# Minibinder variants against Psychrosphaera acylphosphatase

The target was acylphosphatase from Psychrosphaera.

Target sequence: MKTYKYIVTGKVQGVWFRKNTKQIATQLGMTGYANNLVTGQVKVMATGTDEQHKELKAFLHVGSENAEVQTVDTEEMPQTSFEDFTTG

Starting binder: SEVEELIRFIARILRKELGNELADEIVKEATEDVIEFMRRFGPPLKFIVKNLFLKAFTRVARRRGYSEEEIKRKRKRLRKLMGLPPQDDQ

Here is the predicted structure of the unmutated complex.
């Protein structure tokens, strides 16, 4: 199990991006959160297996139906336990 | 394949809801997006395919001059028919 931070840049707020991320992360069995940043980006923290992260990262490059994703910046973080996957 | 079967299912929904001409344009563009996704990331989850189709619907509808209100209404119905959960985020 590893924890990664994904900073998603683009048209990613006000387009249901966080809700879609929660849906896919939950389906994959991951925990963490997806939060809007004041910069207009979305911060995703997720804990899961390498395969789950591969699938989540692939989704983040597509996003929700109205999202326009420019970049996904990935950083490994100290492993963190979350109870669920939330949005904020 | 499972992806091809899903594409045929979505195409049937689109033709019924939007007529053949608009639906076929959406299917063409969405299928190109699915192929590109598979090249980069491998086989997509069903949720990803459905999102790519909804993105293509929005893109094509805008190009054809549909209003944003009409696009939102049709997209909501298409989500329901595709079996996607309703959106409750602001």
């Amino acid at each position: 199990m590893k924890t990664y931070k994904y900073i998603v840049t683009g048209k990613v707020q006000g387009v249901w991006f966080r809700k879609n991320t929660k849906q896919i992360a939950t389906q994959l069995g991951m925990t963490g959160y997806a939060n809007n940043l004041v910069t207009g980006q979305v911060k995703v923290m997720a804990t899961g297996t390498d395969e789950q992260h591969k699938e989540l990262k692939a989704f983040l490059h597509v996003g929700s139906e109205n999202a326009e994703v420019q970049t996904v910046d990935t950083e490994e973080m100290p492993q963190t336990s979350f109870e669920d996957f939330t949005t904020g | 394949s499972e992806v091809e079967e899903l594409i045929r299912f979505i195409a049937r929904i689109l033709r019924k809801e939007l007529g053949n001409e608009l639906a076929d344009e959406i299917v063409k563009e969405a299928t190109e997006d699915v192929i590109e996704f598979m090249r980069r990331f491998g086989p997509p989850l069903k949720f990803i395919v459905k999102n790519l189709f909804l993105k293509a619907f929005t893109r094509v509808a805008r190009r054809r001059g549909y209003s944003e209100e009409e696009i939102k209404r049709k997209r909501k119905r298409l989500r329901k028919l595709m079996g996607l959960p309703p959106q409750d985020d602001q």

All structures and binding outcomes here were predicted computationally, and none was measured.

## 1. P85->W

The binder's loop residue P85 only grazed target Q23. In the presence of P85->W, predicted binding appeared unaffected. Tryptophan made fuller contact with Q23, but covering this polar side chain apparently added little. The starting design remained the incumbent.

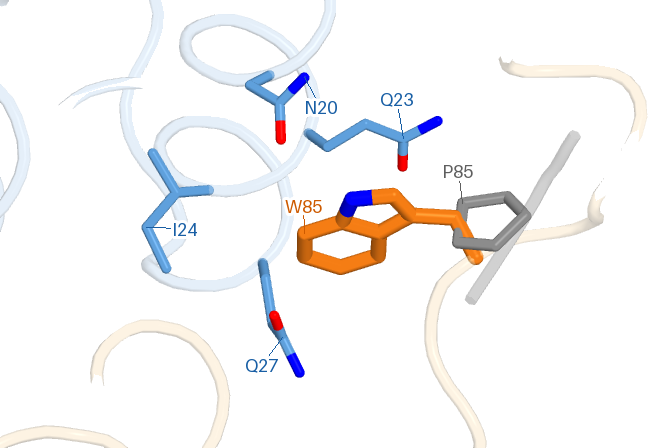
P85->W near target N20, Q23, I24 and Q27, with the old side chain gray, the new one orange and target residues blue. In every panel, a dashed line is a polar contact in that particular model; the text counts only contacts that most of the models share.

## 2. L54->V and K55->M

In binder helix 3, L54 lay against target E65, while K55 touched V62 and E65 and hydrogen-bonded to the backbone of V62, S64 and A67. With both substitutions, engagement was predicted to be impaired, and the incumbent stayed. No reliable pose emerged. Methionine cannot donate lysine's side-chain hydrogen bonds, a plausible cost, though the shorter valine may also have contributed.

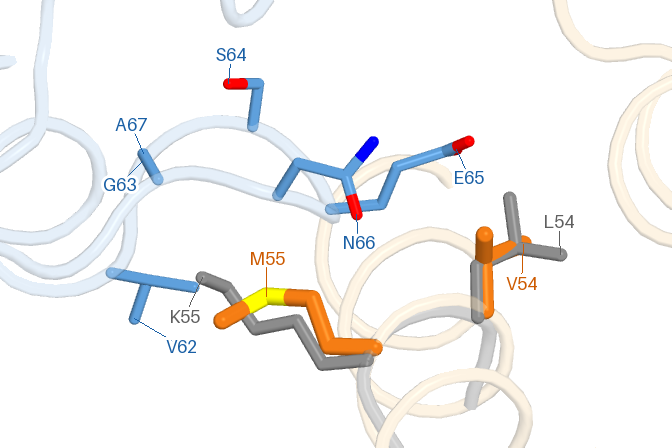
L54->V and K55->M overlaid on the earlier pose, beside target V62 through A67.

## 3. R79->E and Q87->N

R79, in binder helix 4, formed a salt bridge with target E65, and loop residue Q87 touched target W16 and K19. Modeling suggested that the binder lost affinity upon these substitutions, and they were dropped. Its placement was uncertain. Charge reversal beside E65 could have caused repulsion, but its effect was not separated from the shortening at 87.

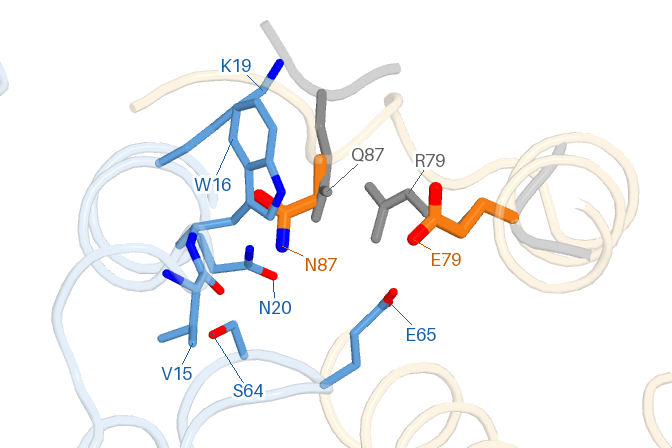
R79->E and Q87->N overlaid on the earlier pose, near target W16, K19, N20 and E65.

## 4. R75->L and Q87->M

Binder R75, in helix 4, touched target E65 and formed a salt bridge with it, while Q87 rested against target W16 and K19. For this variant, expected binding was on par with the incumbent's, so neither substitution was kept.

L75 retained contact with E65 without the charge pairing, and M87 met target K19, N20 and Q23. Binder K55 gained contact with target S64, and binder R62 hydrogen-bonded to target N66. Binder L45 and F47 lost target I24 and N20, respectively. Gains and losses may have balanced.

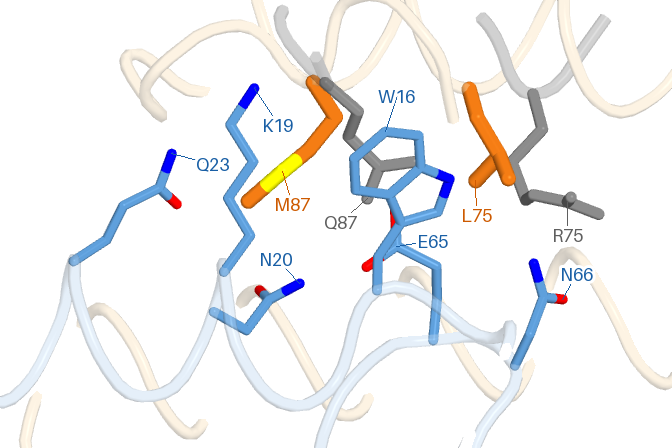
R75->L and Q87->M with target W16, K19, N20, Q23, E65 and N66.

## 5. R75->M

Binder R75 was changed again, removing its salt bridge with target E65. Taken on its own, R75->M appeared binding-neutral in the model and was not retained. Methionine still leaned against E65. As with leucine, nonpolar contact seemed sufficient here, perhaps because binder R79 already offered E65 a positive partner.

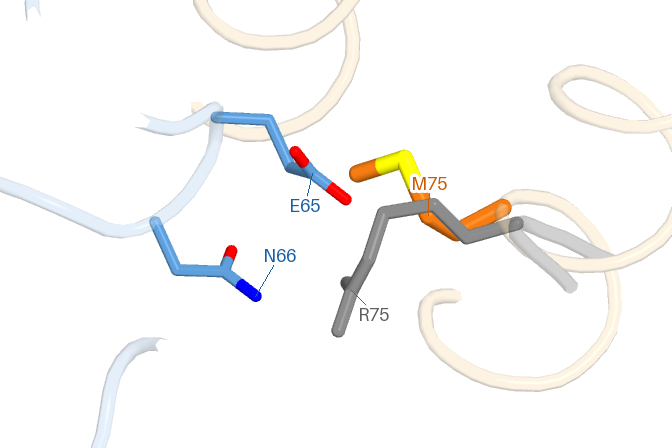
R75->M beside target E65 and N66.

## 6. K55->P

Binder K55 hydrogen-bonded to the backbone of target V62, S64 and A67. With proline there, predicted binding appeared greatly diminished, and the incumbent stood. The complex could not be modeled reliably. Proline lacks the amine needed for those bonds and probably also disrupted helix 3.

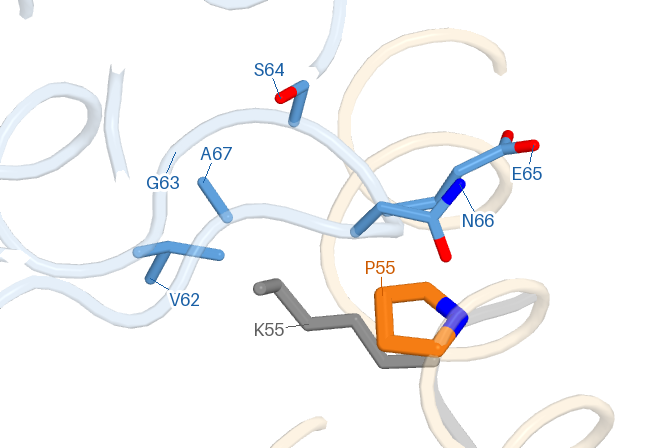
K55->P overlaid on the earlier pose, beside target V62 through A67.

## 7. D89->W

D89, in the binder's tail, only brushed target W16 and K19. With D89->W, engagement was predicted to be preserved, and the incumbent was unchanged. Tryptophan found no lasting partner, possibly because the tail was mobile. Binder L45 lost target I24, and binder F47 lost target N20, without evident cost.

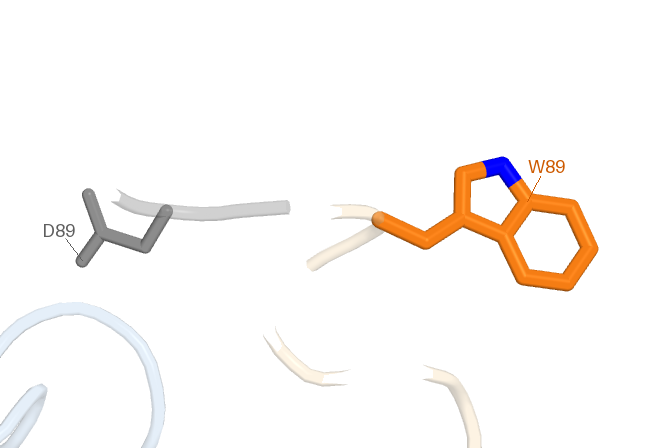
D89->W with the old binder overlaid on the new pose and no target residue close enough to draw.

## 8. L54->Y

Binder L54 sat against target E65. Modeling suggested that the binder lost affinity upon L54->Y, so leucine stayed. No dependable pose was available to explain why. Together with the valine-containing variant, this hinted that leucine's particular shape suited the position.

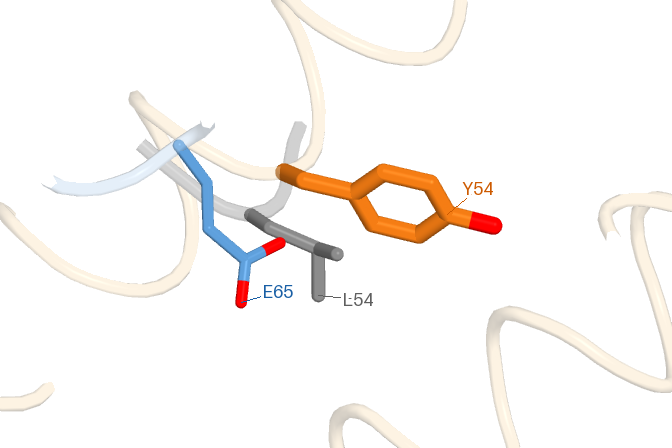
L54->Y beside target E65.

## 9. Q90->E

The binder's terminal Q90 made only glancing contact with target W16. For the Q90->E variant, expected binding matched the incumbent's, and it was not adopted. E90 lay against W16 and formed a salt bridge with target R18, while binder D88 gained a backbone hydrogen bond to W16. Ordering a flexible, exposed tail may have offset these gains.

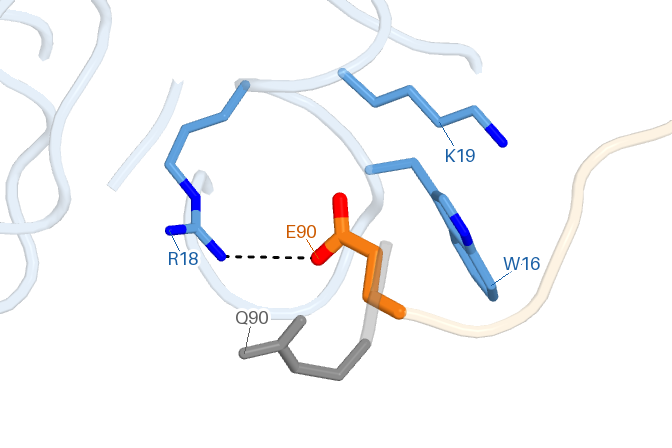
Q90->E with target W16, R18 and K19.

## 10. N51->I

N51, in binder helix 3, hydrogen-bonded to target N20 and the backbone of target G63. By itself, N51->I appeared to favor predicted binding strongly, and this variant became the incumbent. Isoleucine gave up both bonds and settled against target E65. A nonpolar side chain may have fitted this site at a lower cost in shed water, and isoleucine also suits a helix better than asparagine.

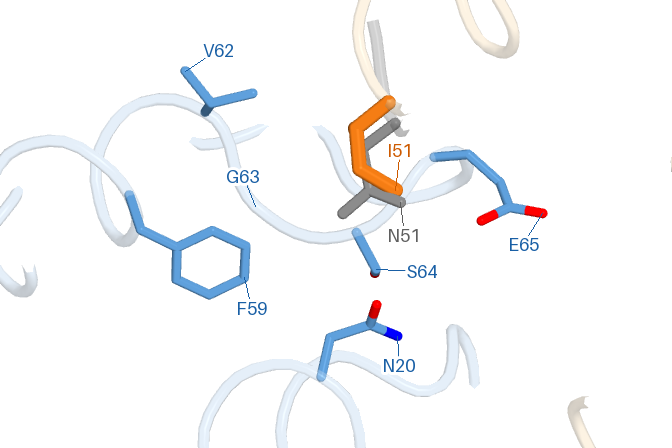
N51->I among target N20, F59, G63, S64 and E65.

## 11. Q87->D

In the new incumbent, binder Q87 touched target W16. In the presence of Q87->D, predicted binding appeared diminished, and glutamine stayed. Aspartate placed a negative charge close to target E65, making repulsion a likely cause. Shortening, shared with the earlier asparagine variant, could also have mattered.

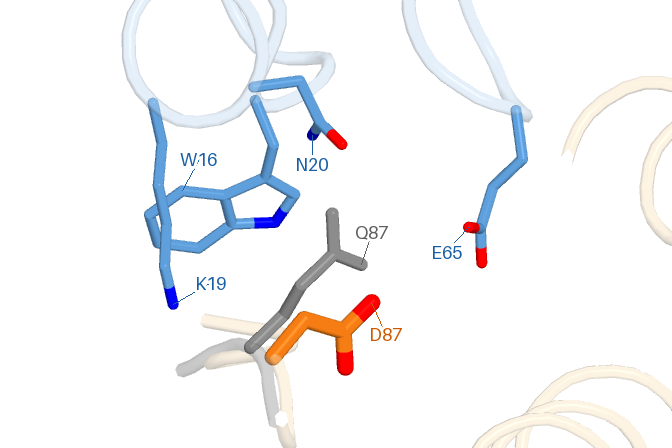
Q87->D with target W16, K19, N20 and E65.

## 12. K55->F and Q87->E

Binder K55 still bonded to the backbone of target V62, S64 and A67, and Q87 touched target W16. With both substitutions, engagement was predicted to be severely impaired, and the pair was discarded.

The pose shifted. F55 contacted target N20, F59 and V62 through E65 without lysine's hydrogen bonds, and E87 met target K19. Binder L45 reached target E55, and F47 traded target F59 for Q27 and L28. Binder I51 and L54 both lost E65. Losing the lysine anchor could explain the shift, though the added acid may have shared responsibility.

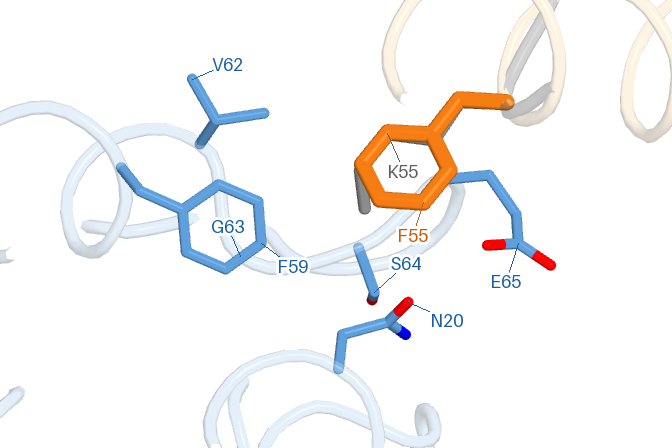
K55->F with the old binder overlaid on the new pose, near target N20, F59 and V62 through E65.

## 13. F47->M and I48->V

In binder helix 3, F47 touched target N20, I24 and F59, and I48 also touched F59. Modeling suggested that the binder gained affinity upon these substitutions, and both entered the incumbent.

M47 contacted N20, Q23 and I24, while V48 kept F59. Binder I51 gained target S64, and binder D88 lost a salt bridge with target K19. The smaller side chains may have let the helix seat better, but neither could be credited separately.

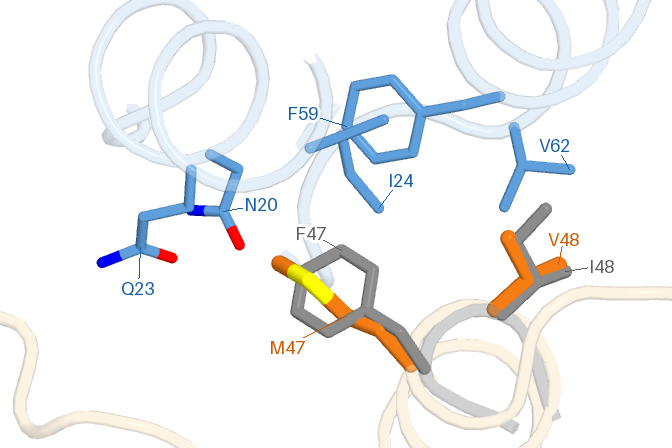
F47->M and I48->V against target N20, Q23, I24, F59 and V62.

## 14. Q87->D

Binder Q87 now touched target W16, hydrogen-bonded to target E65 and made a backbone hydrogen bond with target K19. For the Q87->D variant, expected binding was weaker than the incumbent's, so it was set aside. D87 kept W16 but lost both bonds and again put like charge near E65, reinforcing the case for repulsion.

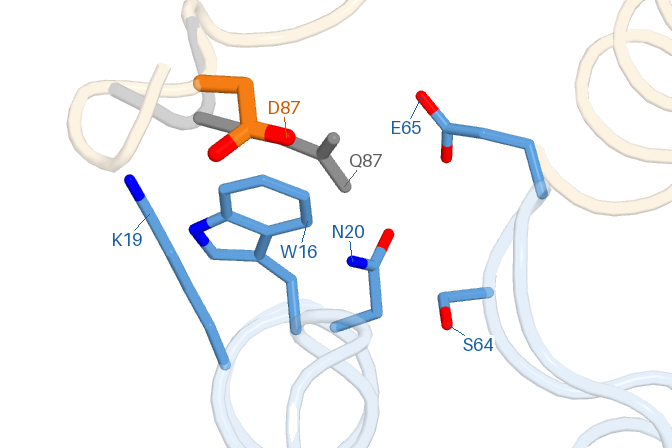
Q87->D with target W16, K19, N20, S64 and E65.

## 15. L45->Y

L45, in the binder loop before helix 3, rested on target I24. On its own, L45->Y appeared to disfavor binding in the model, and leucine was retained. Tyrosine instead reached target Q27, L28 and E55, while binder V48 lost target F59. The larger ring may have pried the binder away from the hydrophobic I24 and F59 patch.

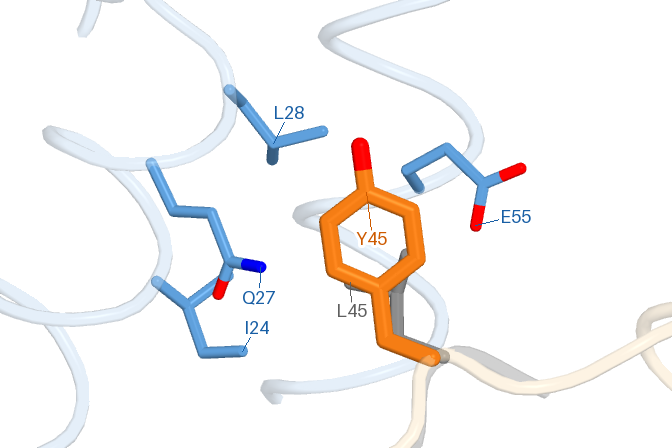
L45->Y with target I24, Q27, L28 and E55.

## 16. M47->Q

Binder M47 contacted target N20, Q23 and I24. In the presence of M47->Q, predicted binding appeared enhanced, and the variant became the incumbent. Glutamine kept I24 and hydrogen-bonded to target Q27, suggesting that this edge of the hydrophobic patch suited a polar tip. Binder R75 also gained contact with target E65, and binder R79 a hydrogen bond to N20.

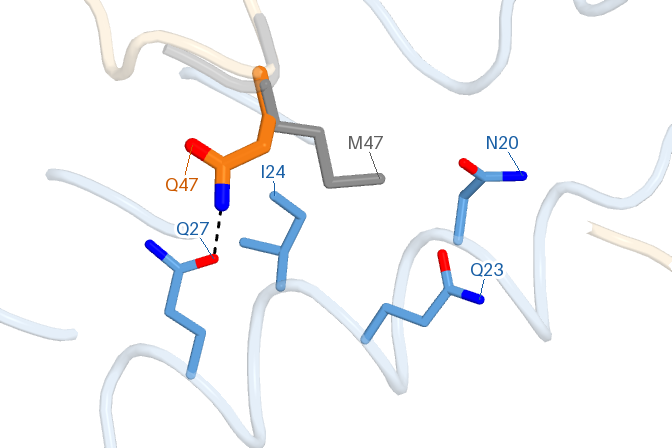
M47->Q with target N20, Q23, I24 and Q27.

## What the predictions favored

The best design carried F47->Q, I48->V and N51->I. It had a confidently modeled interface and was predicted to bind far better than the starting design.

Final binder: SEVEELIRFIARILRKELGNELADEIVKEATEDVIEFMRRFGPPLKQVVKILFLKAFTRVARRRGYSEEEIKRKRKRLRKLMGLPPQDDQ

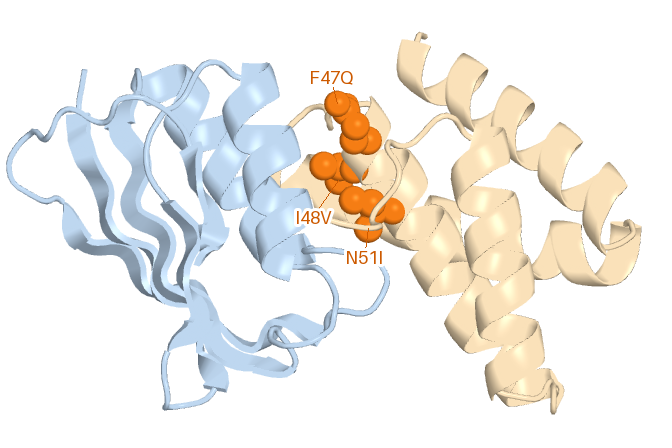
The final complex, with the target pale blue, the binder pale orange and side chains that differ from the start as orange spheres.

The predictions favored nonpolar coverage of target I24, A58, F59 and V62, supplied by binder L45, V48, L52 and the untested F37 and F41. At the rim, binder position 47 did best with glutamine reaching target Q27.

The target's loop around E65 called for mixed chemistry: isoleucine at binder 51, leucine at 54, and lysine at 55 to bond with the backbone. Binder R79 and Q87 gave E65 polar partners, while position 75 tolerated nonpolar side chains.

The predictions argued against tyrosine at binder 45 or 54 and against acids near target E65. Every variant lacking K55 also fared worse, though only proline was tested alone. Tryptophan at binder 85 or 89 and glutamate at 90 brought no predicted benefit.